Client: My target is a DUF5348 domain-containing protein from Fusobacterium, possibly just one domain of it: MKKEGVIFFNENLKRYDIGFTTEDNEENYGGLHAGEIFKWWNSESWKWESVRIEYNSDNDTWYLIGENNVKYPVWENMLVRI

The starting design is an antibody Fv: VH: QVQLQESGPGLVKPSETLSLTCTVSGGSKRFNINFWGWIRQPPGKGLEWIGSIIVSSIINYNPSLKSRVTISVDTSKNQFSLKMNSMTAADTAVYYCARDDPRMRLILFSFFNQAFAYWGQGTLVTVSS VL: QSALTQPPSVSGAPGQRVAISCTGSSANIGAGNYVHWYQQLPRTAPKLLIYGNSKRPSGVPDRFSGSQSGTSASLVITGLQPEDEADYFCQSLDYSLRGTVFGTGTKVTVL

In silico complex, binder last:
Amino acid sequence: MKKEGVIFFNENLKRYDIGFTTEDNEENYGGLHAGEIFKWWNSESWKWESVRIEYNSDNDTWYLIGENNVKYPVWENMLVRI
Amino acid sequence: QVQLQESGPGLVKPSETLSLTCTVSGGSKRFNINFWGWIRQPPGKGLEWIGSIIVSSIINYNPSLKSRVTISVDTSKNQFSLKMNSMTAADTAVYYCARDDPRMRLILFSFFNQAFAYWGQGTLVTVSS
Amino acid sequence: QSALTQPPSVSGAPGQRVAISCTGSSANIGAGNYVHWYQQLPRTAPKLLIYGNSKRPSGVPDRFSGSQSGTSASLVITGLQPEDEADYFCQSLDYSLRGTVFGTGTKVTVL
């Protein structure tokens, strides 16, 4: 089964992570790595869309690559499904 | 143990703006990813969805009300707010806030098709001069 | 406006079975969206009765059951009790609203 959660920046891991959505489950995904693929909720299209997270070491930024190589920023509280 | 309470004026003049606040108490906080809704019920009539918000950033409004409704969340105060402009007598109703229960989350559309597990007691808003 | 149609009223004697239909469209129940049910006693807030088509929250008696098929859903009350006299509402996600739709409501009368 797929798990749903929200993106947050994990200061201990110094990378983005997923906080899963149940009050009884304090588990995090454990940090996202460049190249990982998951779905995010695109509220403009009103769909779950596939993205790959990547890291640009030249300017120390994380970003998402979606369909047709469209790039998105990463932000806190993005709804995701992995 | 989770409790919701609506607060705001019970009487609003025609053409003025209604402002309601829903305060949540109880329960534990881990990520504030709840599905919140405002629902109203005219006396003796059915339930009408006004709008919903997830994680203070994804907002959907009933299209028939969208032009005059604003919903917001203040996560630091555990408050969920409604503003509705241009009130008329047809807007007289009991107004409810409601929220999901993360332990009842369902697969597929889980954030948008959740049940409202918790409801406030409701507050009657009368629009009259 | 509500997009889910319910009968305005149904009635039964104590101990009998009543069923409440909730008829939607391809934009809501027919899209495979879950149906939830609420019981509203007089002068009280709605209370969640059934969620996810057929699941009962803790404290809801098993004489309440829900089902979904096609563009419709049904709430069944068996062993009808006097305290079941209330209004009942269905609810689902509607793609055309990008949000929630409630049913028109059904008053259950215990004879």
């Amino acid at each position: 089964m797929k798990k749903e959660g929200v993106i947050f920046f994990n200061e201990n891991l110094k990378r983005y992570d997923i906080g899963f959505t149940t009050e009884d489950n304090e588990e995090n995904y454990g940090g996202l790595h460049a190249g990982e693929i998951f779905k995010w909720w695109n509220s403009e299209s009103w769909k779950w869309e596939s993205v790959r997270i990547e890291y640009n070491s030249d300017n120390d930024t994380w970003y998402l690559i979606g369909e047709n190589n469209v790039k998105y920023p990463v932000w806190e509280n993005m709804l995701v499904r992995i | 143990q989770v409790q919701l309470q609506e607060s705001g004026p019970g009487l609003v003049k025609p053409s003025e703006t209604l402002s309601l606040t829903c305060t949540v108490s109880g329960g534990s906080k881990r990520f504030n990813i709840n599905f919140w809704g405002w629902i109203r019920q005219p006396p003796g009539k059915g339930l009408e969805w006004i709008g919903s918000i997830i994680v203070s950033s994804i907002i959907n409004y009933n299209p028939s009300l969208k032009s005059r409704v604003t919903i917001s969340v203040d996560t630091s105060k555990n408050q969920f707010s409604l503003k509705m402009n241009s009130m008329t007598a047809a807007d007289t109703a009991v107004y409810y806030c409601a929220r999901d229960d993360p332990r009842m989350r369902l697969i597929l559309f889980s954030f948008f098709n959740q049940a409202f597990a918790y409801w406030g007691q409701g507050t009657l808003v009368t629009v009259s001069s | 406006q509500s997009a889910l149609t319910q009968p305005p009223s149904v009635s039964g004697a104590p101990g009998q079975r009543v069923a409440i239909s909730c008829t939607g469209s391809s934009a809501n129940i027919g899209a495979g969206n879950y149906v939830h049910w609420y019981q509203q006693l007089p002068r009280t807030a709605p209370k969640l009765l059934i969620y996810g088509n057929s699941k009962r929250p803790s404290g809801v008696p098993d004489r309440f059951s829900g089902s979904q098929s096609g563009t419709s859903a049904s709430l069944v009350i068996t062993g009808l009790q006097p305290e079941d006299e209330a209004d009942y509402f269905c609810q689902s996600l509607d793609y055309s609203l990008r949000g929630t739709v409630f049913g028109t409501g059904t008053k259950v009368t215990v004879l």

How does it sit?

Consultant: Numbering each chain sequentially, heavy-chain I54, V55, I58, F111 and F112 gather around the target's L79. Heavy-chain F112 also meets target W41 and W46, and light-chain L93, Y95 and R98 lie against that same W46. Heavy-chain I33 rests on target V6 and T21. Along an acidic target loop, heavy-chain R30 hydrogen-bonds to N28, while heavy-chain R99 and R103 form salt bridges with target E23 and D24. These structures and all effects on binding are computed estimates, untested by experiment.

Client: What does heavy-chain F109W do in the first round?

Consultant: Predicted affinity is about unchanged. In CDR-H3, the phenylalanine grazes target R81, and the larger tryptophan only grazes target E4. The salt bridge from heavy-chain R103 disappears too. The starting design remains the incumbent, the best so far.

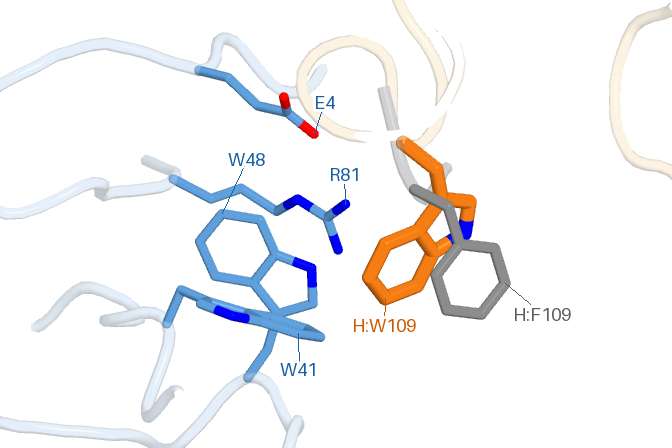
Heavy-chain F109W, with the old side chain gray, the new one orange, and target E4, W41, W48 and R81 blue. Throughout, dashed lines are the polar contacts of just the one model drawn; some don't hold up in repeat predictions, and the text doesn't count them.

Client: And heavy-chain N60R with light-chain G99V?

Consultant: Predicted binding is weaker, so both are dropped. The original residues, in CDR-H2 and CDR-L3, each brush target W46. Larger side chains may crowd it, but the variant has no reliable pose, and neither swap can be blamed alone.

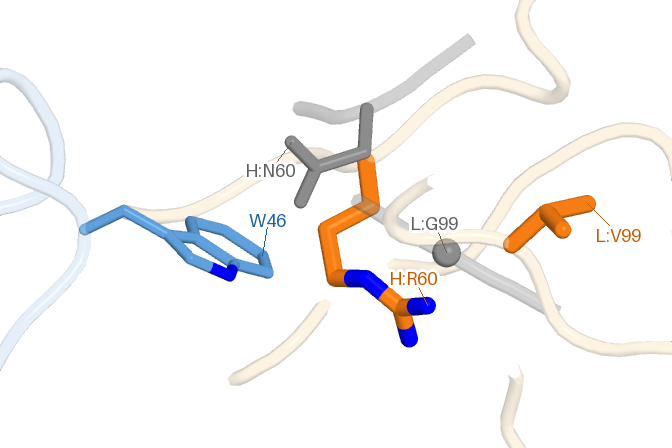
Heavy-chain N60R and light-chain G99V with target W46.

Client: What about light-chain Y95W?

Consultant: It is predicted to bind about as tightly, and the incumbent stays. The CDR-L3 tyrosine lies against target W46; the modeling is too uncertain to say whether tryptophan does likewise.

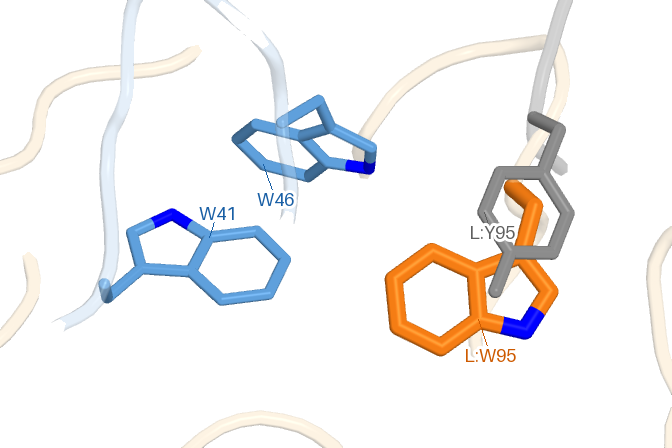
Light-chain Y95W with target W41 and W46.

Client: How does heavy-chain R103D fare?

Consultant: Predicted affinity holds level, so the swap is not kept. This CDR-H3 arginine pairs with target D24, which aspartate would ordinarily repel. The new pose is unresolved, but the tie suggests that the salt bridge contributes little.

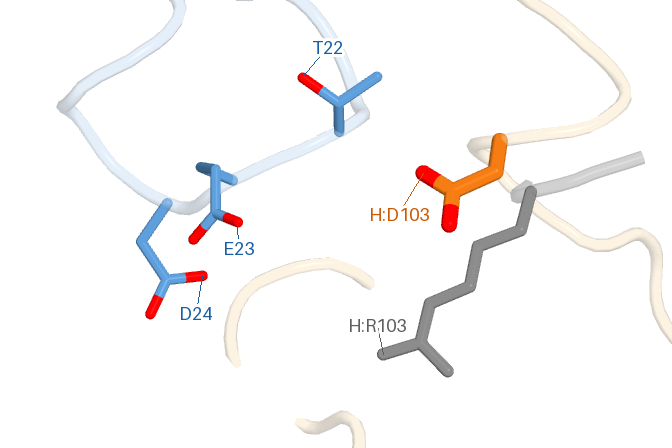
Heavy-chain R103D with target T22, E23 and D24.

Client: And heavy-chain L108Y?

Consultant: Predicted binding is much the same, and leucine stays. It only skims target R81 from CDR-H3, while tyrosine finds no lasting contact. Heavy-chain R103 again loses its salt bridge without evident cost.

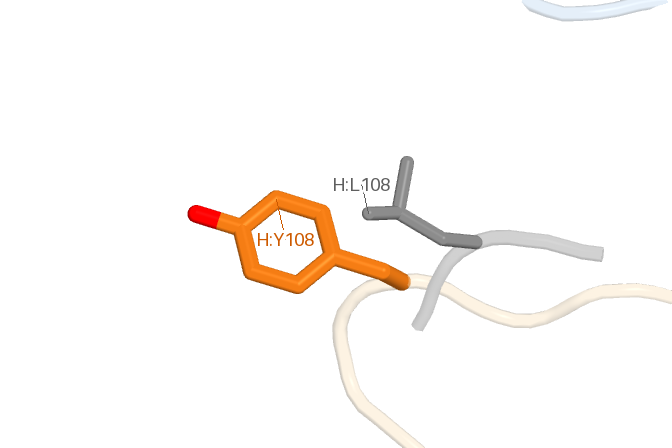
Heavy-chain L108Y, with the old binder laid onto the new pose and no target residue close enough to draw.

Client: What happens with heavy-chain F111Y plus light-chain Y95W?

Consultant: The pair leaves predicted affinity about where it is, and neither carries forward. Heavy-chain F111, in CDR-H3, rests on target E4 and L79, and light-chain Y95 on target W46. Both swaps preserve aromatic rings, which may explain the tolerance, though no dependable pose supports that.

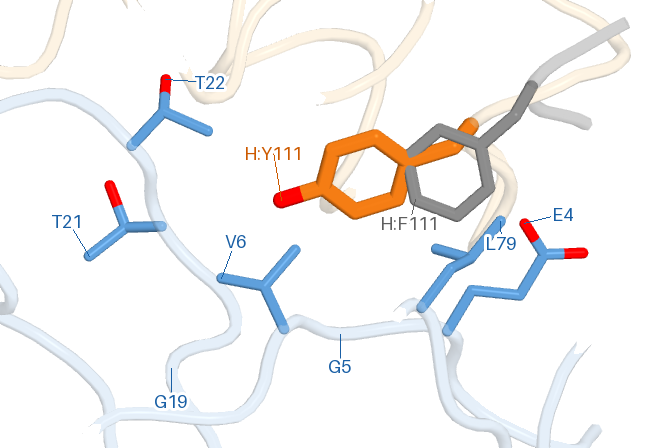
Heavy-chain F111Y with target residues including E4, V6 and L79.

Client: And heavy-chain R103F with heavy-chain L108D?

Consultant: This is a comparable predicted binder, so the incumbent holds. Position 103 trades its salt bridge with target D24 for packing against target E23. Aspartate at 108 makes no steady contact, where leucine has only a faint one.

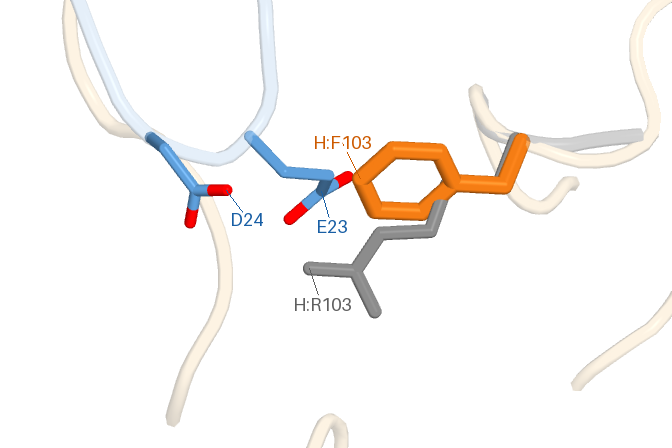
Heavy-chain R103F with target E23 and D24, the old binder laid onto the new pose.

Client: What about heavy-chain R103Y?

Consultant: Predicted binding is again similar, and arginine stays. Tyrosine gives up target D24 and finds no steady partner. The pose shifts, bringing heavy-chain F109 against target K3 and heavy-chain F111 against target V6, which may offset any loss.

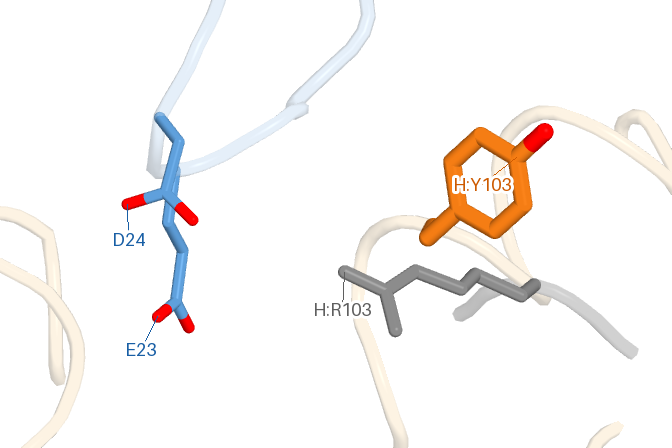
Heavy-chain R103Y with target E23 and D24.

Client: How does the round with heavy-chain F112Y and light-chain R98V go?

Consultant: The pair is predicted to destabilize the complex and is discarded. Both original residues contact target W46, and the phenylalanine also meets target W41 and L79. A hydroxyl may suit that hydrophobic patch poorly, or valine may be too short; the swaps are not separated, and the pose is uncertain.

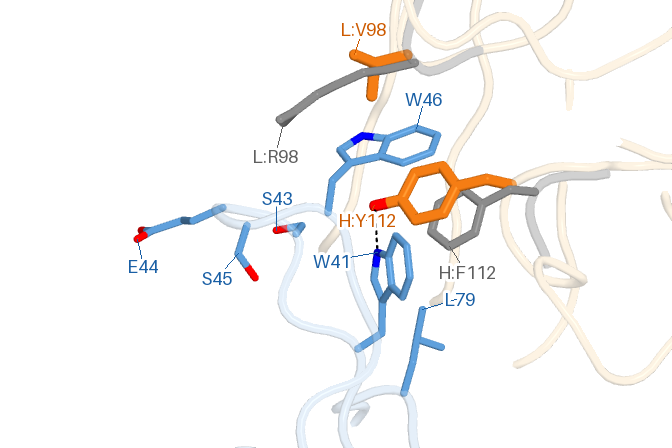
Heavy-chain F112Y and light-chain R98V with target residues including W41, W46 and L79.

Client: And heavy-chain I33H?

Consultant: Predicted affinity rises, making this the new incumbent. In CDR-H1, histidine keeps isoleucine's contacts with target V6 and T21, adds G19 and F20, and hydrogen-bonds to T21. Heavy-chain R30 gains packing on target G19 and hydrogen bonds to the backbone of target F20 and E27, although heavy-chain R99 loses its salt bridge. A compact ring that can both pack and hydrogen-bond seems to suit this partly polar spot.

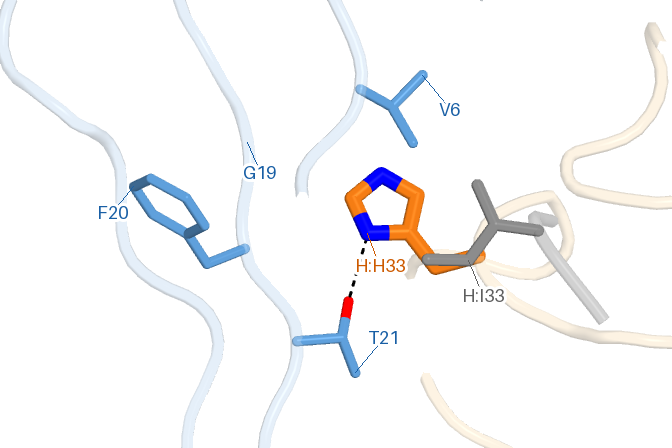
Heavy-chain I33H with target V6, G19, F20 and T21.

Client: What does heavy-chain H33R do from there?

Consultant: It is predicted to bind more weakly, so histidine stays. Arginine retains only target G19, the pose moves, and heavy-chain R30 loses its new contacts. Hydrogen-bonding ability alone is apparently insufficient; shape probably matters too.

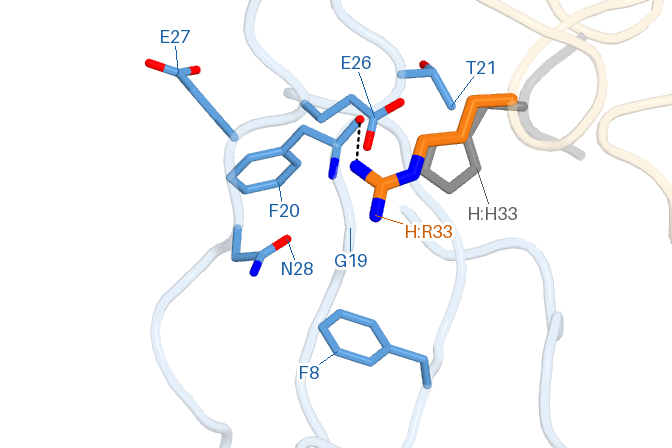
Heavy-chain H33R with target residues including G19, F20 and T21.

Client: And heavy-chain F109Q?

Consultant: Predicted affinity falls, and the swap is dropped. Phenylalanine lightly touches target E4 and R81, whereas glutamine brushes target M1. Heavy-chain S110 loses a backbone hydrogen bond to target E4, while heavy-chain R30 gains a salt bridge with target E26. The ring may help position CDR-H3.

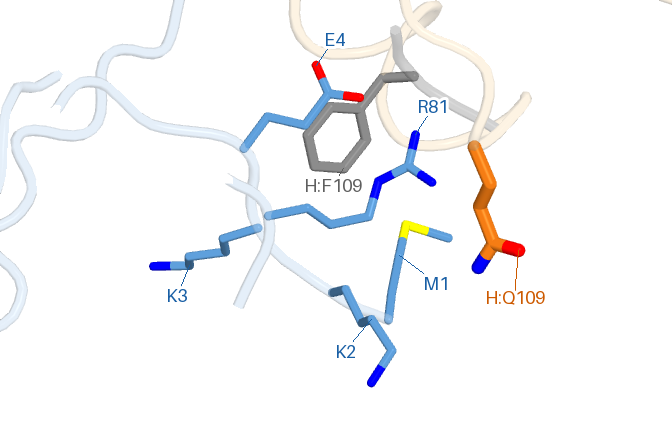
Heavy-chain F109Q with target M1, K2, K3, E4 and R81.

Client: What about heavy-chain D101N?

Consultant: That makes a poorer predicted binder, so aspartate remains. It has no steady target contact, and asparagine merely grazes target E23. Yet heavy-chain H33 loses its hydrogen bond to target T21 and its packing on F20, and heavy-chain R30 leaves target G19. This CDR-H3 aspartate may support CDR-H1 indirectly.

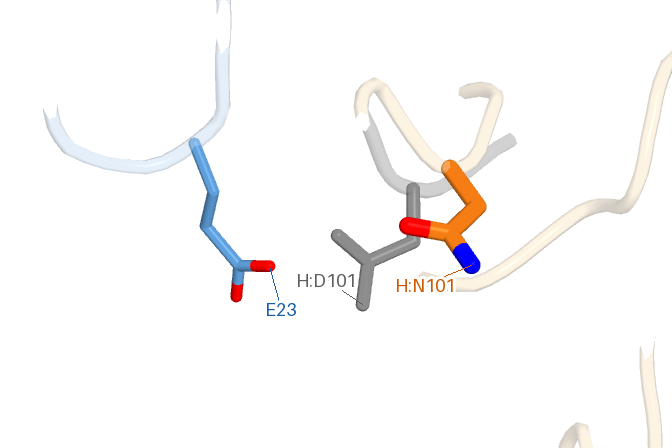
Heavy-chain D101N with target E23.

Client: And heavy-chain F109L?

Consultant: Predicted binding is weaker, and the incumbent stands. Leucine keeps the same faint contacts with target E4 and R81, while heavy-chain S57 stops packing against target N77. The local contacts explain little, but with tryptophan tolerated earlier and glutamine not, an aromatic preference is plausible.

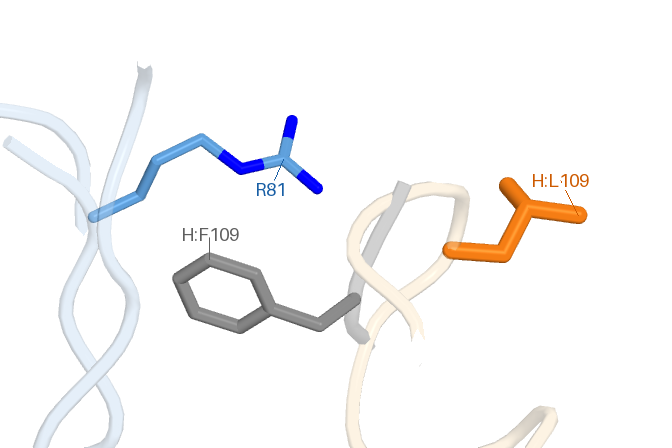
Heavy-chain F109L with target R81, the old binder laid onto the new pose.

Client: How does heavy-chain S57K fare?

Consultant: Predicted affinity falls sharply, and lysine is rejected. The CDR-H2 serine sits against target N77 and hydrogen-bonds to its backbone. A long, charged side chain may not fit there, though there is no trustworthy pose to show it.

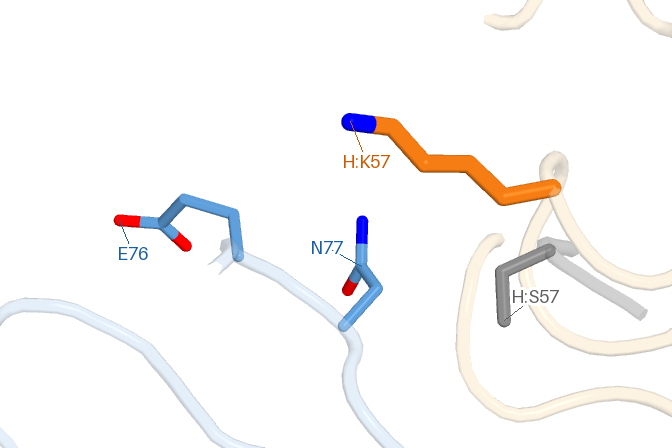
Heavy-chain S57K with target E76 and N77.

Client: And heavy-chain N34Y with heavy-chain F112P?

Consultant: Together they are predicted to stabilize the complex, and both join the incumbent. In CDR-H1, tyrosine hydrogen-bonds to target N25, where asparagine has no steady partner. In CDR-H3, proline keeps target W41 and W46 but releases L79.

Nearby, heavy-chain R105 gains a salt bridge with target E4, and heavy-chain F109 and F111 settle against target R81 and W41, respectively. Some contacts go: heavy-chain H33 with target F20, heavy-chain V55 with target L79, and the hydrogen bond from heavy-chain S57. Proline may reshape the loop, but neither swap can take the credit alone.

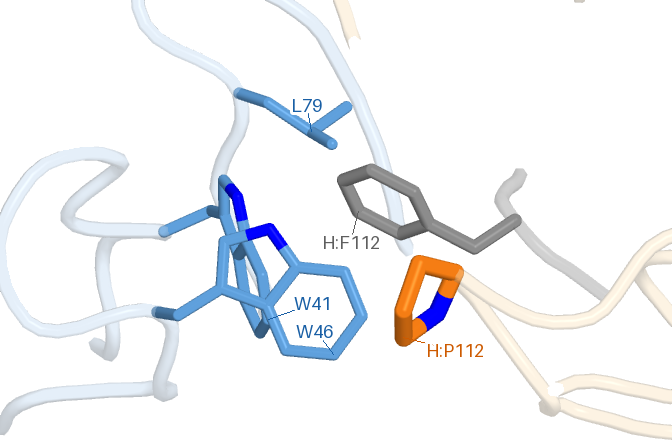
Heavy-chain F112P with target W41, W46 and L79.

Client: What about heavy-chain S57T?

Consultant: It is predicted to bind more tightly and becomes the incumbent. Serine by now only brushes target N77, and threonine makes no steady contact, so the contacts do not explain the gain. A small, branched side chain might steady CDR-H2 in a way lysine cannot.

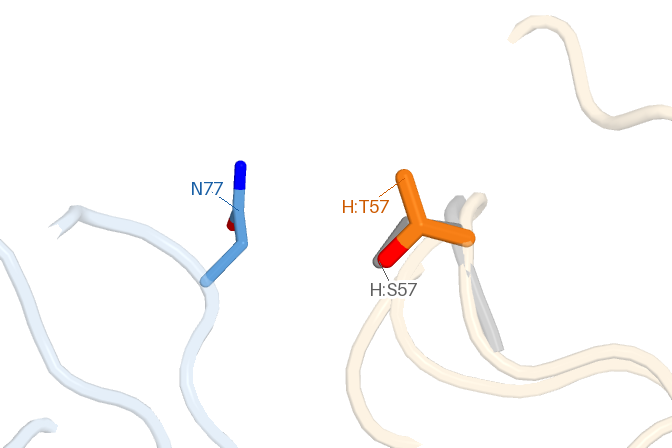
Heavy-chain S57T with target N77.

Client: Which design is best overall?

Consultant: The one carrying heavy-chain I33H, N34Y, S57T and F112P. It is a far better predicted binder than the start, with moderate confidence in its modeled interface. Its sequence is: VH: QVQLQESGPGLVKPSETLSLTCTVSGGSKRFNHYFWGWIRQPPGKGLEWIGSIIVSTIINYNPSLKSRVTISVDTSKNQFSLKMNSMTAADTAVYYCARDDPRMRLILFSFPNQAFAYWGQGTLVTVSS VL: QSALTQPPSVSGAPGQRVAISCTGSSANIGAGNYVHWYQQLPRTAPKLLIYGNSKRPSGVPDRFSGSQSGTSASLVITGLQPEDEADYFCQSLDYSLRGTVFGTGTKVTVL

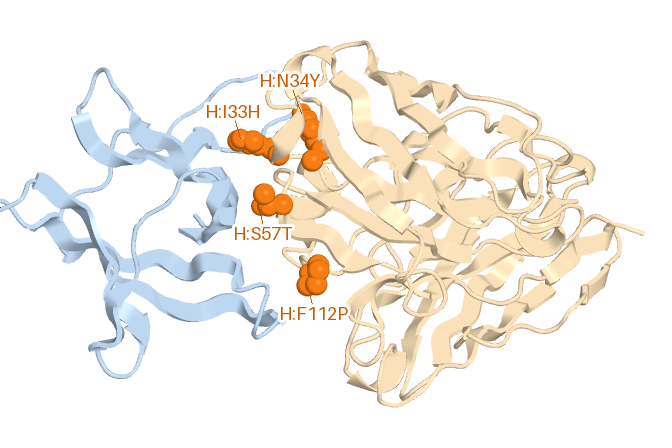
The whole final complex, with the target pale blue, the binder pale orange and the side chains that differ from the start as orange spheres.

Client: So what does this target want from a binder?

Consultant: The predictions favor covering two surfaces. Along target G19 to N28, they favor packing combined with hydrogen bonds: heavy-chain H33 at target T21, heavy-chain R30 reaching the backbone, and heavy-chain Y34, which in the final model lies against T21. Over target W41, W46, W48 and L79, they favor mostly nonpolar packing from heavy-chain I54, I58, F111 and P112, with light-chain L93, Y95 and R98 around target W46. Heavy-chain Y34 and P112 are supported only as a pair.

Elsewhere on the heavy chain, they favor an aromatic ring at 109, aspartate at 101 and threonine at 57, while 103 tolerates varied side chains in the starting design. They disfavor heavy-chain arginine at 33, asparagine at 101, glutamine or leucine at 109, and especially lysine at 57. Around target W46, they also count against pairing heavy-chain N60R with light-chain G99V, or heavy-chain F112Y with light-chain R98V.